# Mutational analysis of a minibinder against a bacterial MaoC-like protein

The target was a bacterial MaoC-like domain-containing protein. Its binding site lay mainly across β-strands rich in threonine and nonpolar residues, and extended onto neighboring loops.

Target sequence: MSRMREKAAQGLKAGDVFTVTRTFSQTETEAFGELTRDYNPVHYDPEFAGVRGFPQLILHGLLTAGMVCEVGGQLAWLATGMDFRFRGPVFFGDTITCTVTVTSVDQRGWAKAEALYTNQDGAVVVSAKMEGQLPRGEAQARLQERLEHGDPYNPLR

Starting sequence of the 65-residue minibinder: GMNPAERKRYNELEEMVKASARKMAELGKIGDLSEAQEKELRDAAAIILALLAKQEEINPNRFAD

Computed backbone of the complex, before any changes:
């Protein structure tokens, strides 16, 4: 059972922290480019990436930023705003740790969080601020009931 | 552009960021963090945010080297 899912059913509070880690491949980057139709040459043409000052191709920024969606999805968070700052390149084969800290939760379930994305060398490549609605009332009750029955729509353990 | 003194200070801040980020990466490998380990992770994240703000004061356009 997902720890994040359990915490969401129990109720989140300021200071709760979560991490997810991904290693990105060229195949994933190409799939993301197809879905978003983002054909910026910096993602496909090594000579163009070189002209832009990168030693190799870089990932789409939103592919990296999207790691927060694993956290938000497990927390059943309904995001209403996200502010991303792209602070450095991510290369194919990089391993990125996304650390999400809940900074506030009010009585109505409105929450804010901050995220830091760091690569294997310790560089911060993305930072983010997020806000939205955590499950409450009937939504929270439904989530708790689904967890008691094996969390059937969640392939993440 | 940064002058040499600004570059030196920026790089000192960057090494501090990397130290805290390495702590976060190591803690992120642990499936169930203790309360003390969760505090370490929160503290490392807060330190990094403060350091990034100081770097931005020196170089507001650090996006690319």
């Amino acid at each position: 059972m997902s720890r994040m899912r359990e915490k969401a059913a129990q109720g989140l509070k300021a200071g709760d922290v979560f991490t997810v880690t991904r290693t990105f491949s060229q195949t994933e980057t190409e799939a993301f480019g197809e879905l978003t139709r983002d054909y910026n040459p910096v993602h496909y043409d090594p000579e163009f990436a070189g002209v832009r000052g990168f030693p190799q191709l870089i990932l789409h920024g939103l592919l990296t930023a999207g790691m927060v969606c694993e956290v938000g999805g497990q927390l059943a968070w309904l995001a209403t705003g996200m502010d991303f700052r792209f602070r450095g390149p991510v290369f194919f084969g990089d391993t990125i740790t996304c650390t999400v800290t809940v900074t506030s939760v009010d009585q109505r379930g409105w929450a804010k969080a901050e995220a830091l994305y760091t690569n294997q060398d310790g560089a911060v490549v993305v930072s983010a601020k997020m806000e939205g609605q955590l499950p409450r009332g009937e939504a929270q009750a439904r989530l708790q009931e689904r967890l008691e029955h094996g969390d059937p729509y969640n392939p993440l353990r | 552009g940064m002058n040499p003194a600004e570059r030196k200070r920026y790089n000192e801040l960057e090494e501090m960021v990397k130290a805290s980020a390495r702590k976060m990466a190591e803690l992120g490998k642990i499936g169930d963090l203790s309360e003390a380990q969760e505090k370490e992770l929160r503290d490392a994240a807060a330190i990094i945010l403060a350091l990034l703000a100081k770097q931005e004061e020196i170089n507001p356009n650090r996006f690319a080297d």

All structures and binding outcomes were predicted by computation, and none came from an assay.

The binder met the site with two helices and a C-terminal loop. Each mutant was built on and compared with the template, meaning the best design up to that point. Mutated positions always belong to the binder.

## 1. L41→P and L52→R

In helix 2, L41 rested on target V17, T19 and T99, while L52 grazed target R87, L116 and V124. Predicted binding under the two mutations was severely impaired, and the starting design remained the template.

The mutant could not be placed reliably on the target. Proline lacks a backbone amide hydrogen and may have disrupted the helix, while R52 may have repelled target R87.

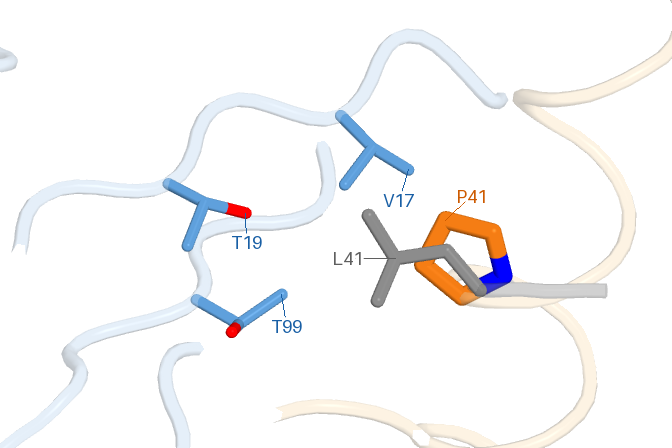
L41→P beside target V17, T19 and T99, with the old side chain in gray, the new one in orange and target residues in blue. In every panel, a dashed line is a polar contact in that particular model; the text goes by what most predictions agree on, which may be fewer bonds.

## 2. A25→V and E56→D

A25 in helix 1 lightly touched target T97, and E56 in helix 2 only just reached target R87. Against the template, this mutant won on predicted affinity, and both mutations were carried forward.

D56 formed a salt bridge with target R87, while V25 brushed target T97, T118 and N119. The shorter acid may have positioned its charge better, although neither mutation was tested alone.

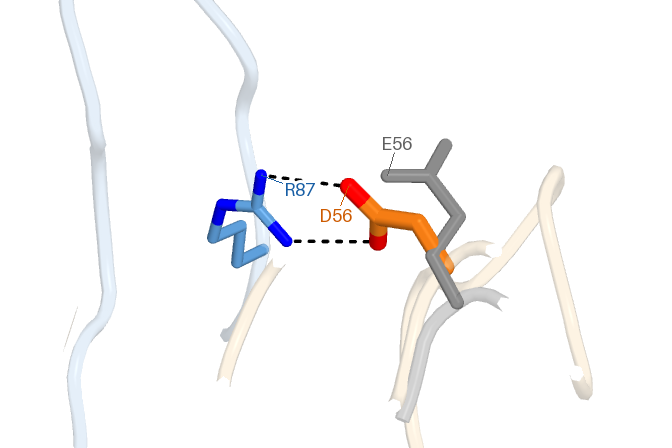
E56→D beside target R87.

## 3. K18→Y and R42→K

K18 in helix 1 lay against target G122. R42 in helix 2 contacted target G15 and V17 and hydrogen-bonded to the backbone of that glycine. In modelled binding, the pair was a large step backward and was discarded.

No dependable pose emerged. Lysine may have been unable to reproduce arginine's hydrogen bond, or the tyrosine ring may have crowded the target loop.

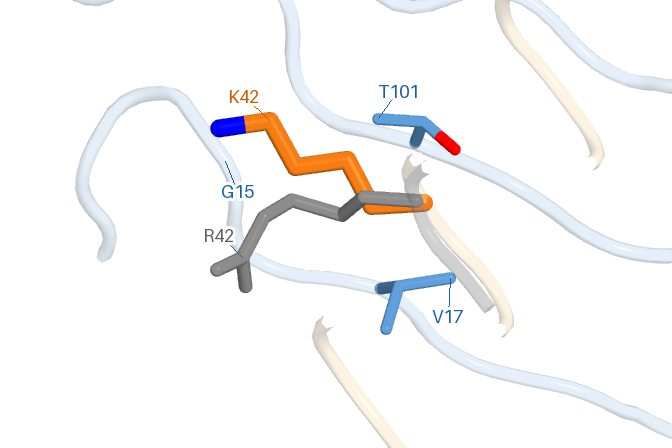
R42→K beside target G15, V17 and T101.

## 4. A21→G and A45→T

A21 in helix 1 sat against target T118 and G122, and A45 in helix 2 made marginal contact with target T101 and L116. The computed verdict was greatly improved binding, and this mutant became the template.

T45 packed against target L116, while G21 only skimmed the alanine's former partners. Binder K18 gained contact with target A123, and binder L49 lost target E114. Threonine plausibly filled a gap and glycine may have let helix 1 settle closer, but their contributions were not separated.

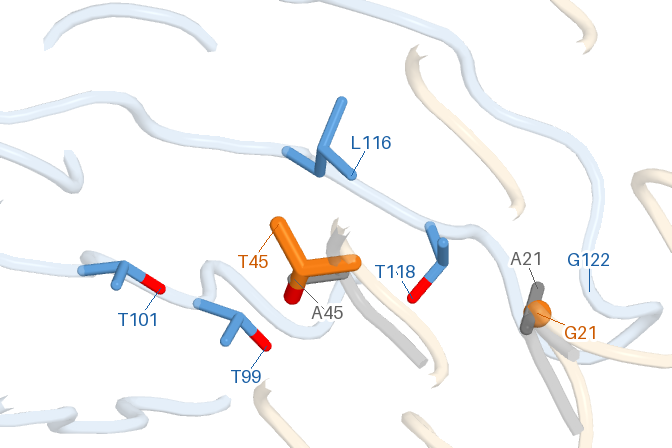
A21→G and A45→T among target T99, T101, L116, T118 and G122.

## 5. I48→R and D65→A

I48 in helix 2 leaned on target L116, and the terminal D65 grazed target G53. Judged against the template, the mutations conferred diminished predicted binding and were not kept.

R48 still touched target L116 and added hydrogen bonds to target T118 and the G122 backbone, while A65 made no lasting contact. Binder M24 gained target T118, but binder M24 and T45 both lost target L116, and binder E38 lost its salt bridge to target R3. The new hydrogen bonds apparently did not make up for these losses.

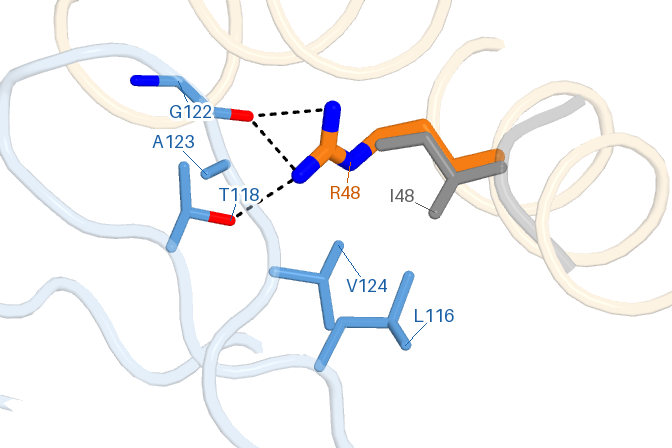
I48→R beside target L116, T118 and G122.

## 6. R22→H and V25→L

In helix 1, R22 made faint contact with target D121 and G122, as V25 did with target T97, T118 and N119. Modelled binding under these mutations was impaired, so the template stood.

H22 packed against target D121 and hydrogen-bonded to its backbone, and L25 lay on target N119 and Q120. These fuller contacts did not explain the decline.

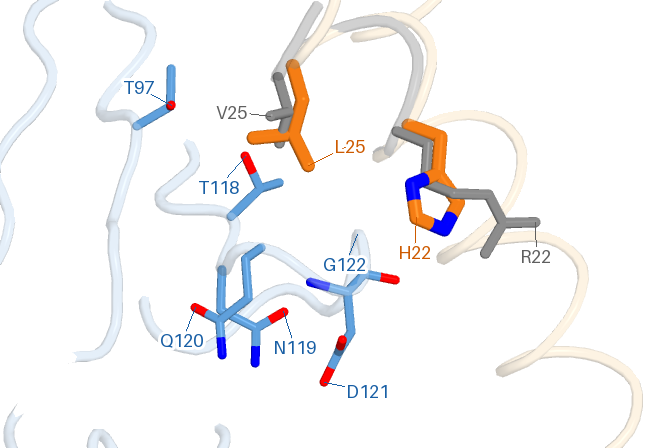
V25→L and R22→H near target N119, Q120, D121 and G122.

## 7. R22→S

R22, at the fringe of target D121 and G122, was next mutated alone. The mutant roughly tied with the template on predicted affinity, and arginine was retained.

S22 touched the same residues just as lightly, suggesting that the long, charged side chain contributed little here.

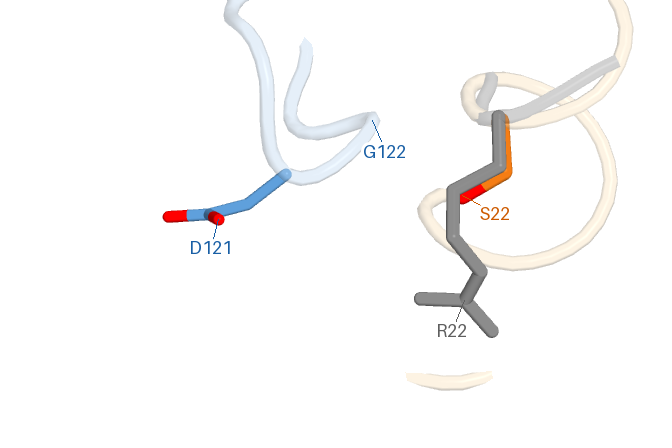
R22→S beside target D121 and G122.

## 8. R62→A

R62 in the C-terminal loop had no stable target contact in the template, although it had been near target R87 in the starting design. In computed binding, R62→A was an improvement and was carried forward.

A62 made no stable contact either, so direct contacts did not account for the gain. Relief of longer-range repulsion from target R87 was one possible cause.

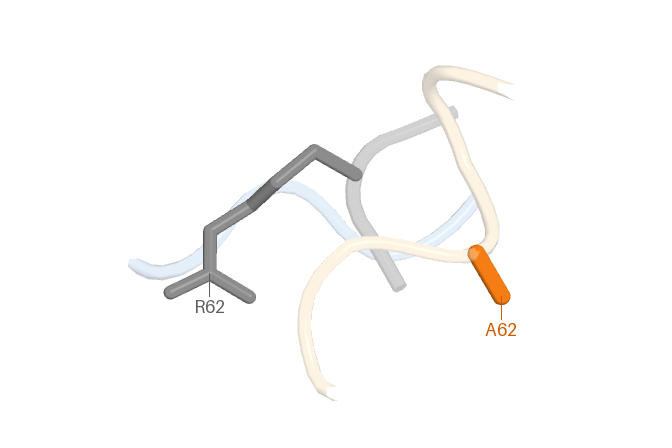
R62→A with the old binder laid onto the new pose and no target residue close enough to be drawn.

## 9. E14→Q

E14 in helix 1 brushed target A123. The predicted verdict on E14→Q was essentially unchanged binding, and the mutation was not adopted.

Q14 kept the same slight contact. Glutamine is similar in size to glutamate but neutral, so the charge here appeared unimportant.

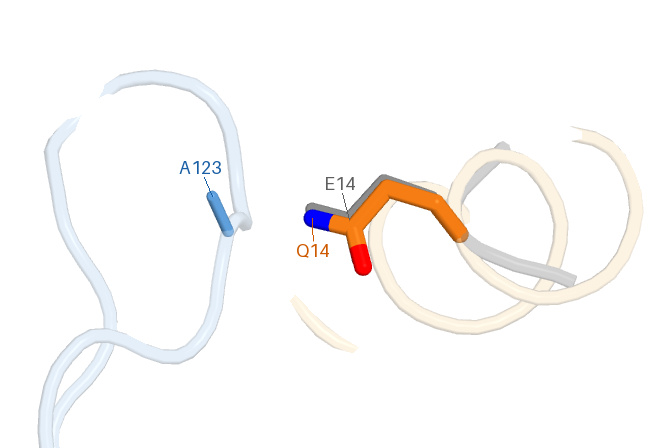
E14→Q beside target A123.

## 10. G21→S and G28→T

Both helix 1 glycines made only glancing contacts, G21 with target T118 and G122, and G28 with target T19, T21 and T97. Relative to the template, the pair conferred weaker modelled binding and was dropped.

S21 pressed against target G122 and hydrogen-bonded to its backbone, and T28 met target T19. Binder M24 gained target T118, while binder L41 lost target T99. One or both added side chains may have shifted how the helices sat on the strands.

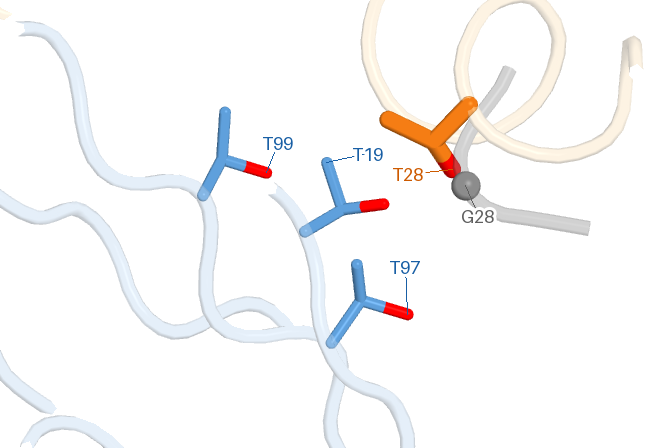
G28→T beside target T19, T97 and T99.

## 11. L41→A

In the template, L41 of helix 2 rested on target V17 and T99. Predicted binding under L41→A was improved, and the mutant became the template.

A41 kept contact with target V17. Binder R42 gained target T101, binder E38 came near the similarly charged target D16, and binder M24 and L49 lost target L116. The smaller side chain may have allowed the helix to reseat. Unlike the proline tried earlier, alanine removes bulk while favoring helical structure.

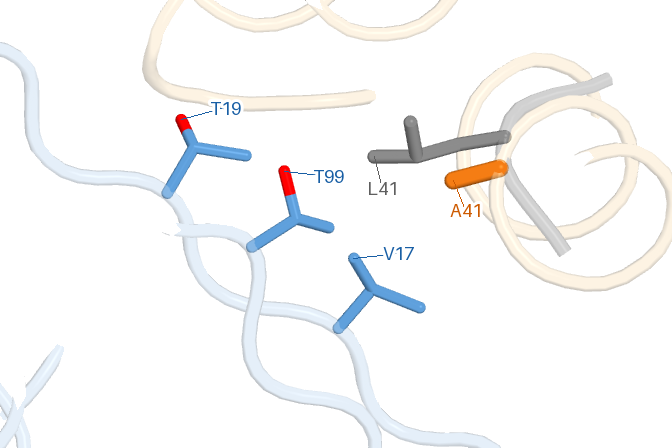
L41→A beside target V17, T19 and T99.

## 12. E38→Y and L52→D

In helix 2, E38 lay on target V17 close to target D16, and L52 packed against target R87 and V124. This mutant lost heavily on predicted affinity, leaving the template in place.

Y38 still met target V17, and binder I48 gained target V124. D52 contacted target R87, adding a salt bridge and a backbone hydrogen bond, but no longer packed on target V124. Stripping water from an aspartate in a partly nonpolar site may have cost more than those bonds returned, though the tyrosine could also have contributed.

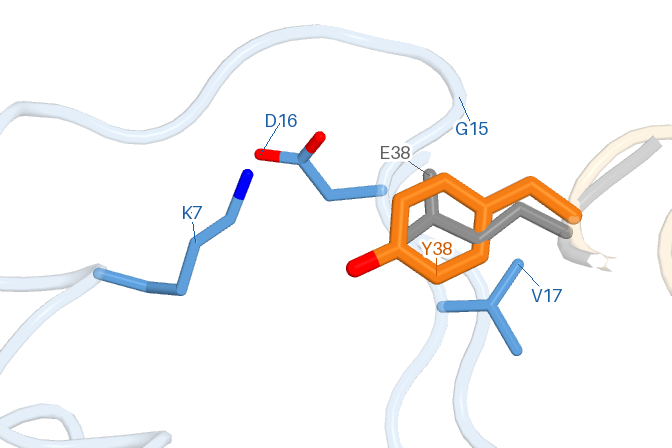
E38→Y beside target K7, G15, D16 and V17.

## 13. V25→M and G31→N

V25 in helix 1 skimmed target T97, T118, N119 and G122, and G31 in the loop between the helices grazed target T19. In modelled binding, the pair was neither a clear gain nor a clear loss, and it was not kept.

M25 spread over target T95, T97, T118 and N119, while N31 had no lasting contact. Binder G28 gained a backbone hydrogen bond to target T21. The cost of ordering a flexible methionine may have offset the added packing.

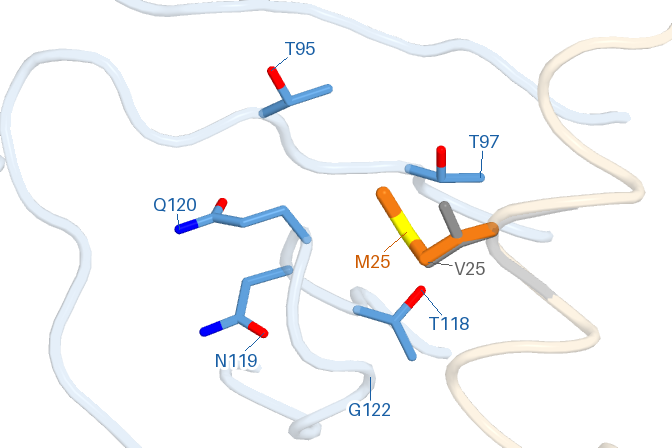
V25→M beside target T95, T97, T118 and N119.

## 14. L52→Y

L52, seated against target R87 and V124, was mutated alone. The computed verdict was reduced binding, and leucine stayed.

Y52 kept both partners, binder M24 gained target L116 and T118, and binder I48 gained target V124. These contacts did not explain the loss. Together with the arginine and aspartate mutants, it suggested that a moderately sized aliphatic side chain fitted better.

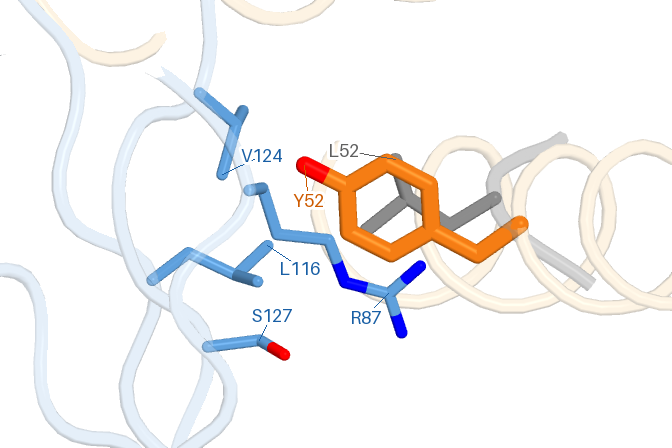
L52→Y beside target R87, L116, V124 and S127.

## 15. T45→F and D56→Y

In helix 2, T45 rested on target L116 and D56 formed the salt bridge to target R87. Judged against the template, the mutations conferred diminished predicted binding and were discarded.

F45 covered target T99, T101, E114, A115 and L116, but Y56 made no stable contact. The lost salt bridge was a plausible cause, although the phenyl ring might also have propped the helix away from the strands.

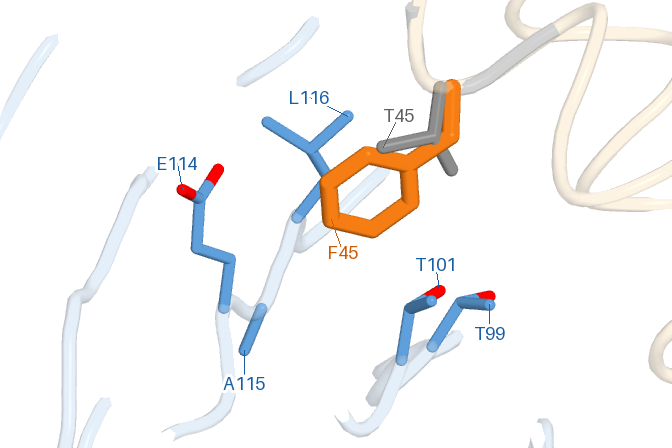
T45→F beside target T99, T101, E114, A115 and L116.

## 16. V17→E and E38→L

Binder V17 in helix 1 lay against target V124, while binder E38 touched target V17 near target D16. Modelled binding under this pair was impaired, and the template was retained.

Each new side chain kept its packing partner. Binder I48 gained target V124, and binder R42 lost target T101. Placing a charge against nonpolar target V124 may have outweighed any relief of repulsion at target D16.

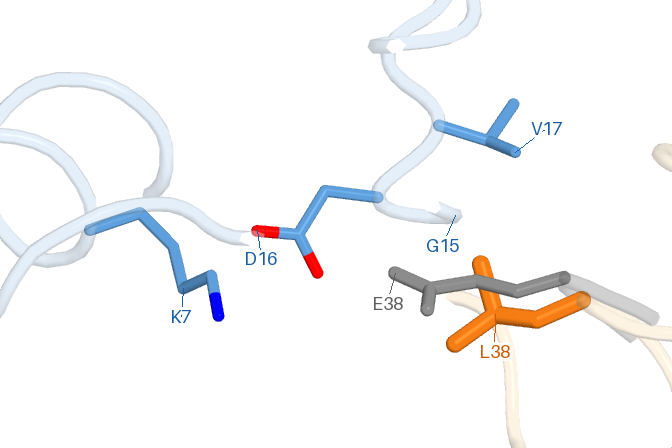
E38→L beside target K7, G15, D16 and V17.

## 17. K18→Q and F63→R

K18 in helix 1 lay along target G122 and A123, and F63 in the C-terminal loop nestled among target F54, F86, R87, G88 and P89. The mutant lost to the template on predicted affinity and was dropped.

Q18 kept both contacts and binder R22 gained target D121, but R63 retained only target F86. Replacing an aromatic ring with a positive charge near target R87 was the likelier cause, though it was not isolated.

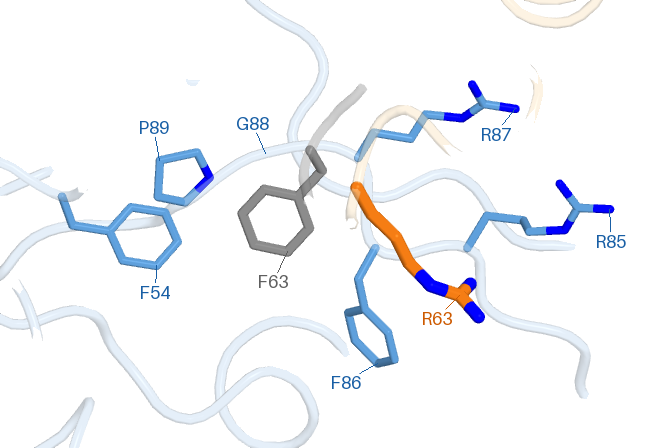
F63→R among target F54, F86, R87, G88 and P89.

## 18. P4→E and F63→Y

P4, early in helix 1, had no persistent target contact, whereas F63 occupied the patch formed by target F54 and F86 through P89. In computed binding, the pair was about level with the template and was not adopted.

E4 likewise stayed off the target, and Y63 preserved the phenylalanine's contacts. The patch appeared to favor an aromatic ring while tolerating an added hydroxyl.

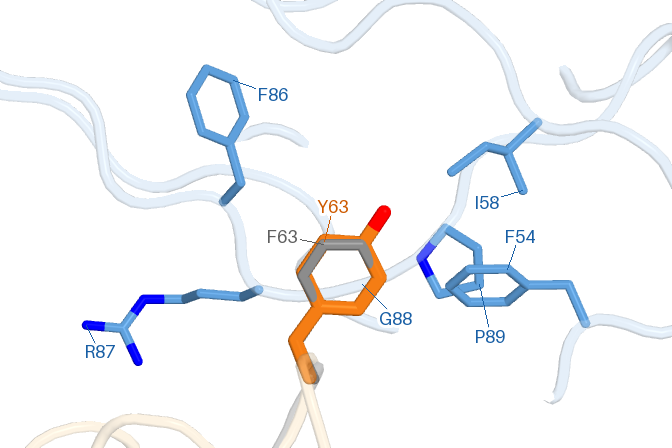
F63→Y among target F54, F86, R87, G88 and P89.

## Final design and target preferences

The best design was mutant 11, which carried A21→G, A25→V, L41→A, A45→T, E56→D and R62→A. Its predicted binding was far better than that of the starting design, and its interface was modelled with confidence.

Final sequence: GMNPAERKRYNELEEMVKASGRKMVELGKIGDLSEAQEKEARDATAIILALLAKQDEINPNAFAD

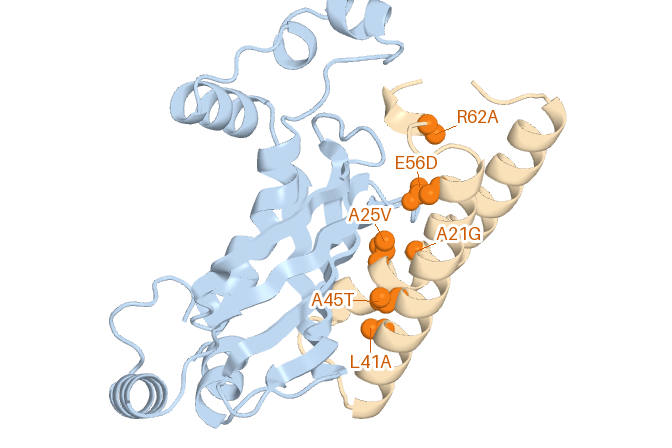
The whole final complex, with the target in pale blue, the binder in pale orange and side chains that differ from the start as orange spheres.

Across the target's strands, the predictions favored compact binder side chains: alanine at 41 against target V17 and, as a pair, glycine at 21 near target G122 with threonine at 45 on target L116. Nonpolar packing came from binder M24 on target T99, binder I48 on target L116, and binder V17 and L52 on target V124.

Around target R87, the predictions favored leucine at binder position 52, a salt-bridging aspartate at 56 (introduced with valine at 25) and alanine over arginine at 62. Phenylalanine or tyrosine at 63 suited the adjoining patch at target F54 and F86. Elsewhere, the favored design held binder K18 along target G122 and A123, a hydrogen bond from binder R42 to the target G15 backbone, and a salt bridge from binder D32 to target R3.

The predictions disfavored mutants that put proline within helix 2, a charge at binder positions 17, 48, 52 or 63, or an aromatic ring at 18, 38, 45 or 52, although most of this evidence came from paired mutations. Extra contacts and hydrogen bonds often accompanied weaker predicted binding, so a close fit with modest side chains appeared to suit this site better than added bulk.